A histidine on one of the target's β-strands offers a ring for a binder to rest against, beside a small hydrophobic patch edged by glutamates. The target is a cupin type-2 domain-containing protein from the Terrabacteria group, possibly a single domain of it, and the binder is a nanobody. All structures here are computed, and each change in binding reflects how a structure prediction model rates that variant's interface, with nothing measured.

Target sequence: MILNSEAIKPFDFDGLSIRDFTATLNTSSSLAHIRVLPHTSHRRAWSKESDKYYYVISGQLQFVLDAVEYTLKAGDVCIVSQGHKFSYANTTETPVDLLLIHTPKFNIDAEIFDE

Starting nanobody: QVQLVESGGGLVQAGGSLRLSCAASGNIRRILWSGWYRQTPGSQRELVATINFAADTTAGNTNYVDSVKGRFTISGDNAKNTVYLQMSSLKPEDTAVYYCNLFVLGGGGYGFENYWGQGTQVTVSS

The predicted pose of the binder on its target:
Amino acid sequence: MILNSEAIKPFDFDGLSIRDFTATLNTSSSLAHIRVLPHTSHRRAWSKESDKYYYVISGQLQFVLDAVEYTLKAGDVCIVSQGHKFSYANTTETPVDLLLIHTPKFNIDAEIFDE
Amino acid sequence: QVQLVESGGGLVQAGGSLRLSCAASGNIRRILWSGWYRQTPGSQRELVATINFAADTTAGNTNYVDSVKGRFTISGDNAKNTVYLQMSSLKPEDTAVYYCNLFVLGGGGYGFENYWGQGTQVTVSS
Repeated sequence: MILNSEAIKPFDFDGLSIRDFTATLNTSSSLAHIRVLPHTSHRRAWSKESDKYYYVISGQLQFVLDAVEYTLKAGDVCIVSQGHKFSYANTTETPVDLLLIHTPKFNIDAEIFDE
Repeated sequence: QVQLVESGGGLVQAGGSLRLSCAASGNIRRILWSGWYRQTPGSQRELVATINFAADTTAGNTNYVDSVKGRFTISGDNAKNTVYLQMSSLKPEDTAVYYCNLFVLGGGGYGFENYWGQGTQVTVSS
């Protein structure tokens, strides 16, 4: 199966631009692209069900995992295991592009966010 | 709650110097990024200088708009939660209200927050 990225409309989540390639598919894992604009962040969250793999395609991302700060650059990966809390932000002046994988597949009902 | 206190503005003769300060009070883990902006009446707010702090260093990466390069210096002190704009060789065209903007990691360790100062007037007379 081949997916054309132009056929997949991105959506906004708190200023993050997310293209979910597997949203309408019955796959065991999920794959999405995220664009993080300068000074945009993801609030603290965790998954009740899935491990998350954040691969940095381009740019530099400030990532917090289990209350510890990390600076990720292109080619780096952060693995957020099920139940572990994270947040991140783009503290630079250029966009950051991420690849995000969930295994098992992303389920919005299993996602817990800070209010 | 976090508040920004800007200080150091005022009236100065052309060729003079001022040092602006922007101090954050409240529960902040550290400053991640800061920008100084300026605005004249009837114009949009203009970015003047920025500083970005890496997670594993206290040194910042700085950038400036061309009109202030070599005259203005942005710096920060995360131990005091404060950012500075050192302004030298001031010109009448530098007259504006100056605003600081801080992008911070909150004291809870996960929250990324953006705060603006109320502005401080800088007036440069010829």

Numbering runs sequentially along each chain and follows no antibody scheme. At the start, the nanobody's W33 and F103 meet that histidine, target H39, while its Y110 and F112 cover the patch around target V64. Each step makes two replacements in the parent, meaning the best design so far.

## Step 1: W33Y and Y110W

W33, in CDR1, lies against target H39 and E93 and hydrogen-bonds to E93. Y110, in CDR3, spreads across target R44, V64, D66, A67 and K85 to S87, with hydrogen bonds to the A67 backbone and to S87. Exchanging the two aromatics is predicted to weaken binding greatly. Y33 hydrogen-bonds to both H39 and E93, but W110 loses V64, F86 and the A67 bond, which may outweigh that gain.

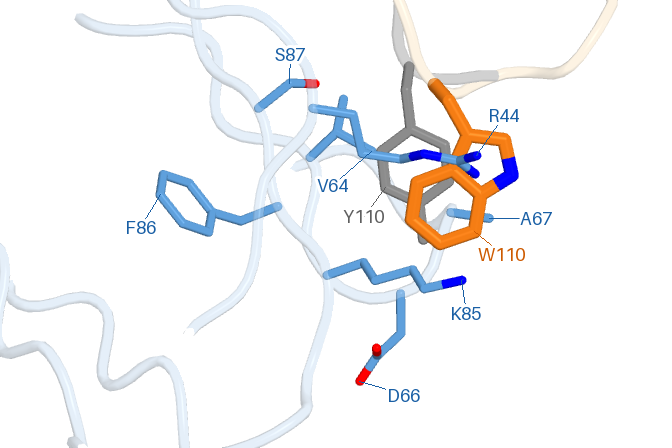
Y110W among target R44, V64, A67 and S87, with the old side chain gray, the new one orange and target residues blue. The close-ups each come from a single predicted structure, whose polar contacts are dashed; the text follows the consensus of the predictions, so the two can differ.

## Step 2: W33L and F103Y

Leucine replaces the tryptophan beside target H39 and E93, and a hydroxyl is added to CDR3's F103, which contacts target H39, A89 and T91. Computed binding goes down sharply. Y103 keeps the same neighbors, while L33 reaches only H39. Leucine's side chain cannot donate a hydrogen bond to E93, a plausible cost, though the new hydroxyl may also fit poorly.

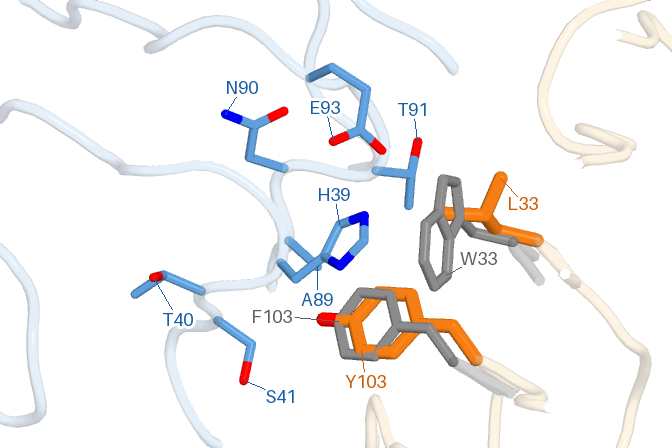
F103Y and W33L with target H39, A89, T91 and E93.

## Step 3: Y110I and F112M

Two CDR3 rings are removed: Y110, with its broad footprint, and F112, which covers target S41, Q62, V64 and S87 to A89. The variant is far less likely to bind, by the model, and cannot be placed reliably on the target. A branched isoleucine and a flexible methionine may cover these strands less well than flat rings do.

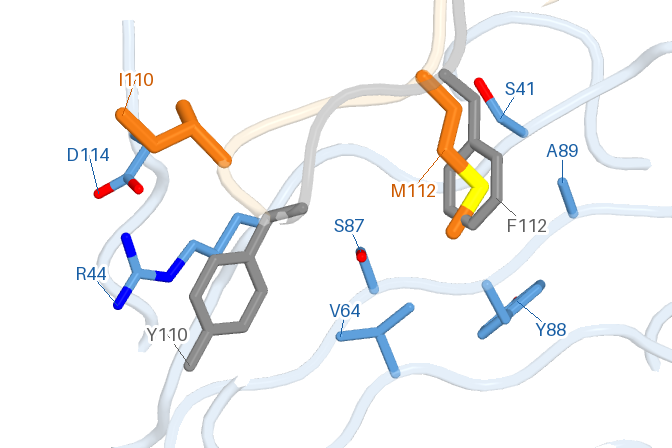
F112M and Y110I near target R44, V64, S87 and Y88.

## Step 4: Y110W and F112Y

The same two residues, which share target V64 and S87, now become larger aromatics. Predicted binding again falls steeply. The model settles on no clear arrangement, so there are no new contacts to interpret. Aromatic character alone is apparently not enough, and size or polarity may matter at one or both positions.

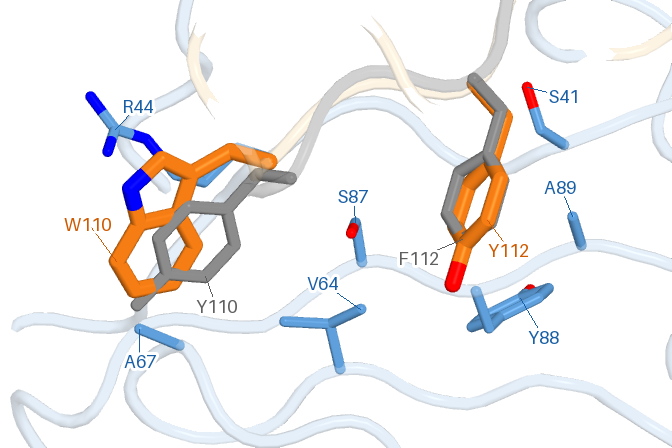
Y110W and F112Y beside target R44, V64, A67 and Y88.

## Step 5: W33F and A55P

W33 trades the indole that bonds to target E93 for a plain ring, and CDR2's A55, which only grazes target T71, becomes proline. The pair is predicted to weaken binding severely, and the bound geometry is uncertain. Phenylalanine has no donor for E93, while proline restricts the backbone and could reshape CDR2. Either might be responsible.

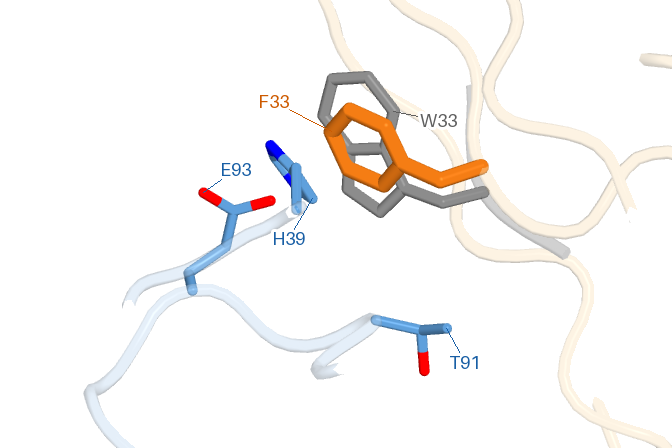
W33F with target H39, T91 and E93.

## Step 6: R30S and F112S

Serine replaces both CDR1's R30, which forms a salt bridge with target E69, and F112, which lies over target V64 and Y88. Computed binding drops a long way, and no dependable complex emerges. Losing a charge pair and a hydrophobic ring together is a likely cause, since a short, neutral serine can stand in for neither.

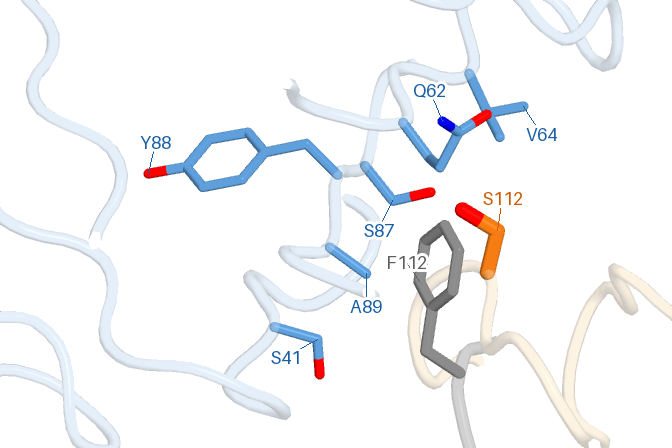
F112S among target Q62, V64, S87, Y88 and A89.

## Step 7: N52Y and Y110R

N52, in CDR2, hydrogen-bonds to the backbone of target T91, and Y110 has target R44 and K85 among its neighbors. With tyrosine and arginine in their places, the nanobody is much less likely to bind, by the model. Its position on the target is unresolved. Tyrosine may crowd the T91 loop, and arginine could be repelled by those two basic residues.

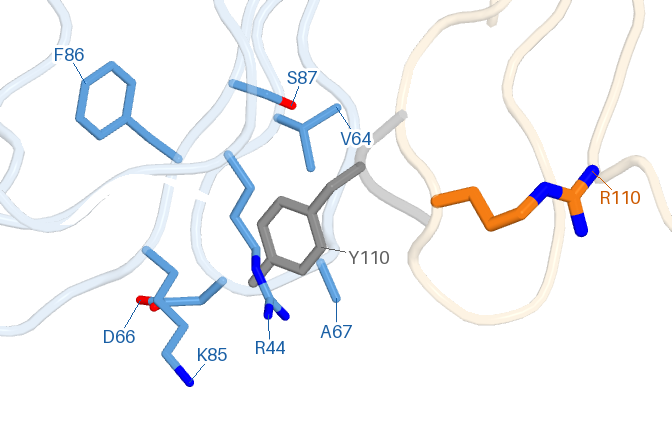
Y110R laid onto the parent's pose, with target R44, D66, A67 and K85.

## Step 8: R29H and G109D

CDR1's R29 makes a salt bridge with target E69 and a hydrogen bond to the target's A67 backbone, while CDR3's G109 just brushes target V64. These replacements bring a large predicted loss of binding. H29 scarcely reaches E69, and the D109 backbone bonds to target R44. Other contacts shift too, with nanobody Y110 leaving target R44 and D66. Histidine, shorter and mostly neutral, probably cannot do arginine's job, but the aspartate may share the blame.

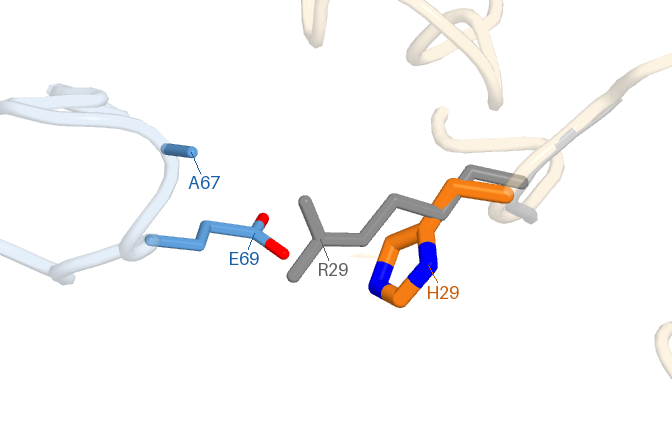
R29H beside target A67 and E69.

## Step 9: R29S and Y110F

R29 and Y110 both hydrogen-bond to the backbone of target A67, and R29 also pairs with target E69. With serine and phenylalanine there, computed binding goes down heavily. S29 finds no lasting partner, and F110 retains only target R44. Removing both links to A67 along with the salt bridge may loosen this edge of the interface.

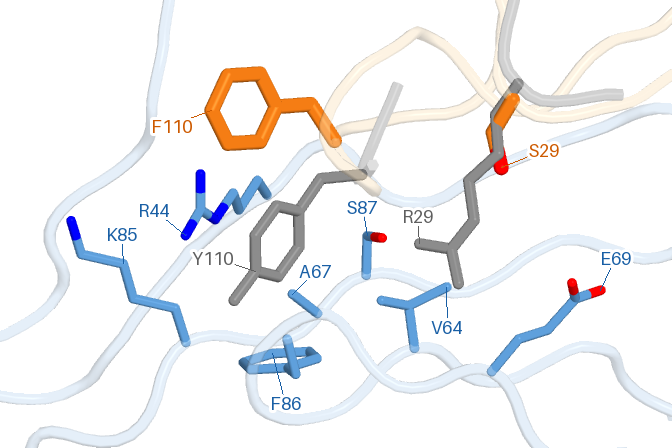
Y110F and R29S with target R44, V64, A67 and E69.

## Step 10: L105V and Y110P

In CDR3, L105 leans on target E69, and Y110 bonds through its own backbone to target S87. Valine and proline here are predicted to weaken binding greatly. The model offers no trustworthy placement. Proline lacks a backbone NH and may bend the loop, although the effect of the shorter valine cannot be separated out.

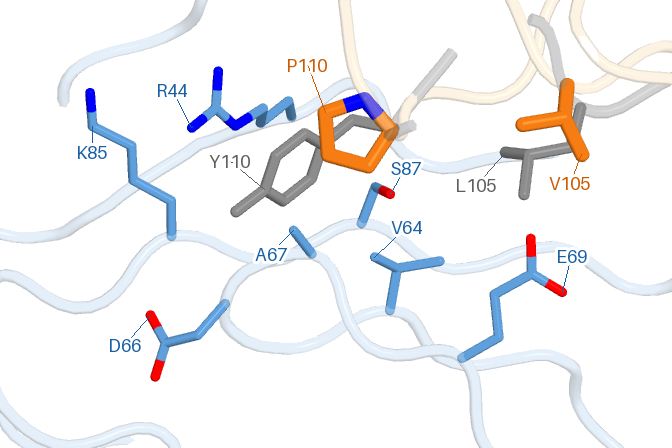
Y110P and L105V near target V64, A67, E69 and S87.

## Step 11: N52Y and F103Y

Two neighbors of target T91 become tyrosine: N52, which bonds to its backbone, and F103, which also meets target H39 and A89. The variant is far less likely to bind, by the model, and its docking is uncertain. Extra bulk around T91 is a possible reason. The starting nanobody is still the parent.

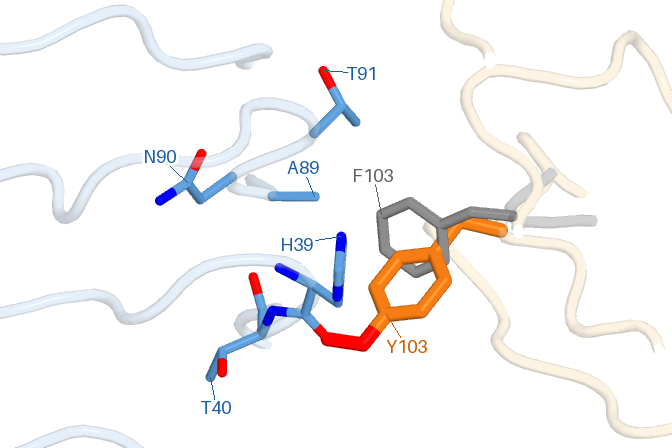
F103Y among target H39, T40, A89 and T91.

## Step 12: A55V and F103L

A55, at the fringe near target T71, grows to valine, and F103 gives up the ring that meets target H39, A89 and T91. The pair is predicted to strengthen binding, and both replacements pass into the new parent.

L103 keeps H39 and A89, while V55 only skims target Q60. Nanobody W33 now rests on T91 in place of target E93, and CDR2's T50 contacts and hydrogen-bonds to E93. Nanobody R29 loses its bond to target A67, and L105 leaves target E69. The smaller leucine may let its neighbors settle around the T91 loop, though valine could contribute by shaping CDR2.

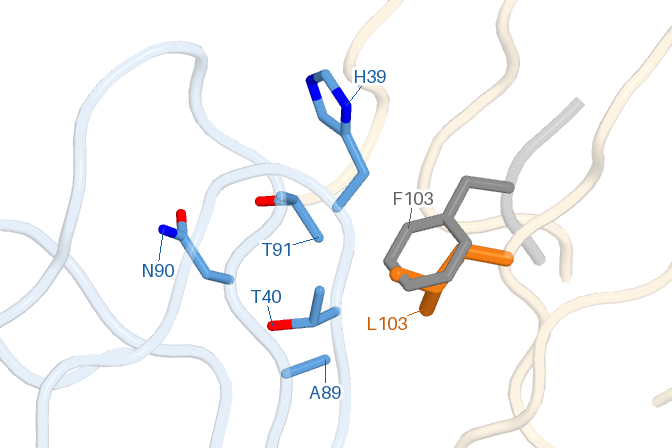
F103L with target H39, A89, N90 and T91.

## Step 13: L32A and Y110G

CDR1's L32 sits against target T91, and Y110, in this parent, contacts only target A67. With both cut back, computed binding goes up, and this variant becomes the parent.

A32 makes only faint contact with T91, as does G110 with target R44, while nanobody R29 regains its bond to the A67 backbone. Having already lost most of its footprint, the tyrosine may be dispensable, and removing it could give R29 room or let CDR3 relax. Neither replacement is tested alone, so neither can take the credit.

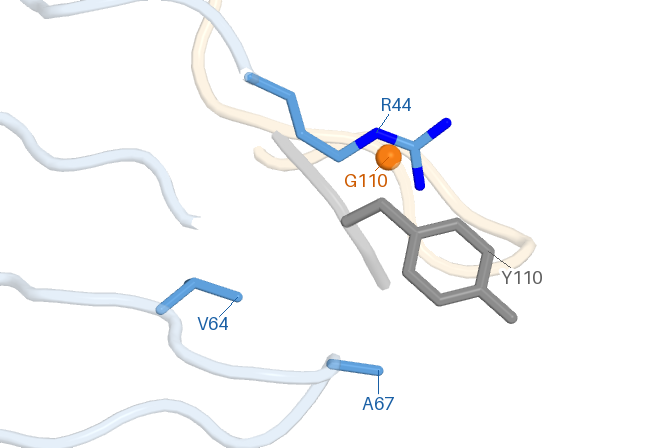
Y110G beside target R44, V64 and A67.

## Step 14: G108V and E113K

In CDR3, G108 lightly touches target R44, and E113 sits near another negative charge, target E115. Valine and lysine leave predicted binding about the same, and the parent is kept. V108 has no persistent contact, K113 just reaches target S41 and E115, and the nanobody's F112 backbone gains a bond to S41. Reversing the charge should relieve repulsion, but the pair may be too peripheral to matter.

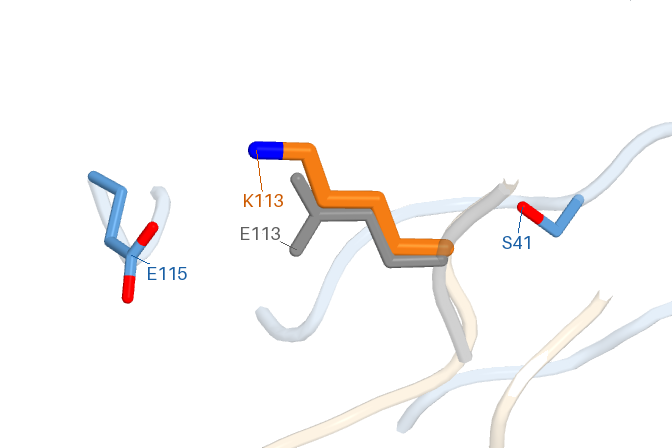
E113K with target S41 and E115.

## Step 15: N52D and G108A

N52, which in this parent nestles against target T91 and bonds to both its backbone and side chain, becomes aspartate. G108, near target R44, becomes alanine. Computed binding is essentially unchanged, so neither is carried forward. D52 loses only the backbone bond, and A108 makes no steady contact. Nanobody R29 and L105 both pick up target E69, R29 with a salt bridge, so gains and losses may cancel.

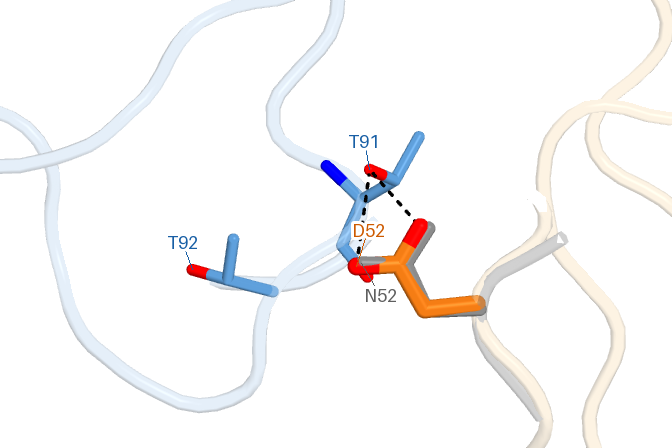
N52D next to target T91 and T92.

## Step 16: T50Y and L103Y

Tyrosines replace T50, which hydrogen-bonds to target E93, and L103, which lies against target H39 and A89. The result is much less likely to bind, by the model. Y103 adds contact with target T91 and bonds to target S41 and the T40 backbone. However, Y50 touches E93 without bonding to it, and nanobody N52 loses much of its hold on T91. The new hydrogen bonds apparently fail to make up for disturbing this loop.

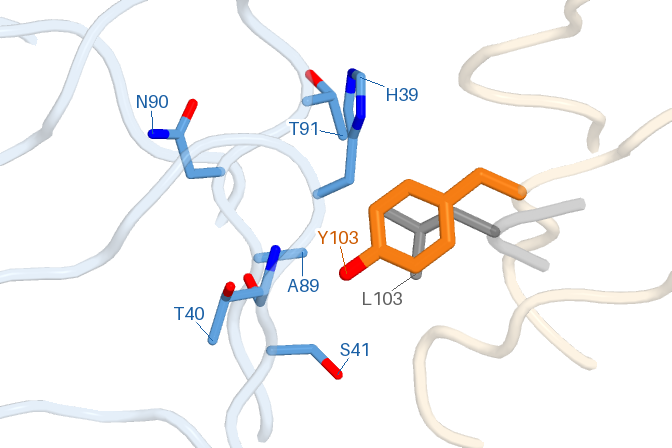
L103Y among target H39, T40, S41, A89 and T91.

## Step 17: R30Y and L103Y

Tyrosine again replaces the leucine beside target H39 and A89, and another replaces R30, the salt-bridge partner of target E69. Computed binding goes down steeply, and the parent stays. With no reliable structure for the complex, the lost charge and crowding at position 103 remain only possible explanations.

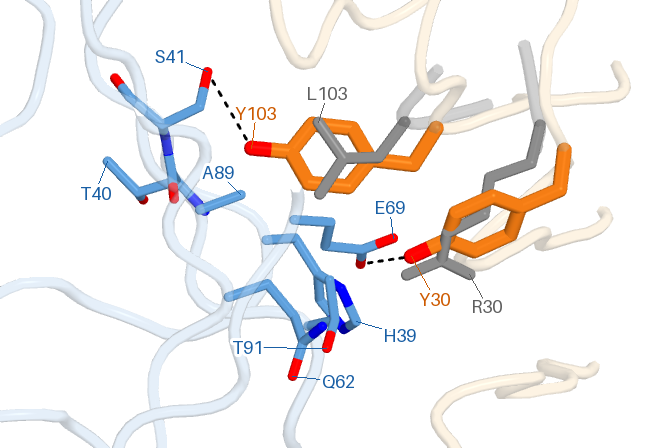
L103Y and R30Y with target H39, E69, A89 and T91.

## What the target wants

The best design overall is the one from step 13. It carries L32A, A55V, F103L and Y110G, has a confidently modelled interface, and is predicted to bind far better than the starting nanobody.

Final nanobody: QVQLVESGGGLVQAGGSLRLSCAASGNIRRIAWSGWYRQTPGSQRELVATINFAVDTTAGNTNYVDSVKGRFTISGDNAKNTVYLQMSSLKPEDTAVYYCNLLVLGGGGGGFENYWGQGTQVTVSS

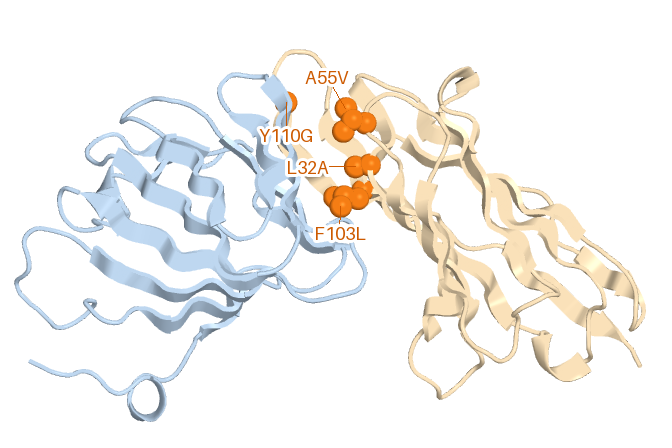
The whole final complex, with the target pale blue, the nanobody pale orange and side chains that differ from the start as orange spheres.

Because replacements always come in pairs, preferences at single positions are inferences. The predictions favor a hydrophobic center, with nanobody F112 over target V64 and S87 to A89, and a compact L103 against target H39 and A89. Every variant that replaces F112 or puts tyrosine at 103 has much weaker computed binding.

Around that center, they favor well-placed polar partners. Nanobody W33 supplies both a ring for target H39 and a donor for target E93. Small polar side chains at nanobody positions 50 and 52 hold target E93 and T91, with aspartate apparently tolerated at 52. Arginines at nanobody positions 29 and 30 reach the target's A67 backbone and E69. The model disfavors every variant that removes W33 or either arginine, or puts tyrosine at 50 or 52.

Bulk at nanobody positions 32 and 110 appears unnecessary once V55 and L103 are present. Earlier Y110 variants all lose predicted binding, but each has a second replacement and a parent in which the tyrosine touches much more of the target. The predictions therefore favor keeping the hydrophobic center and its polar rim intact, and judging other large side chains by what they touch in the current parent.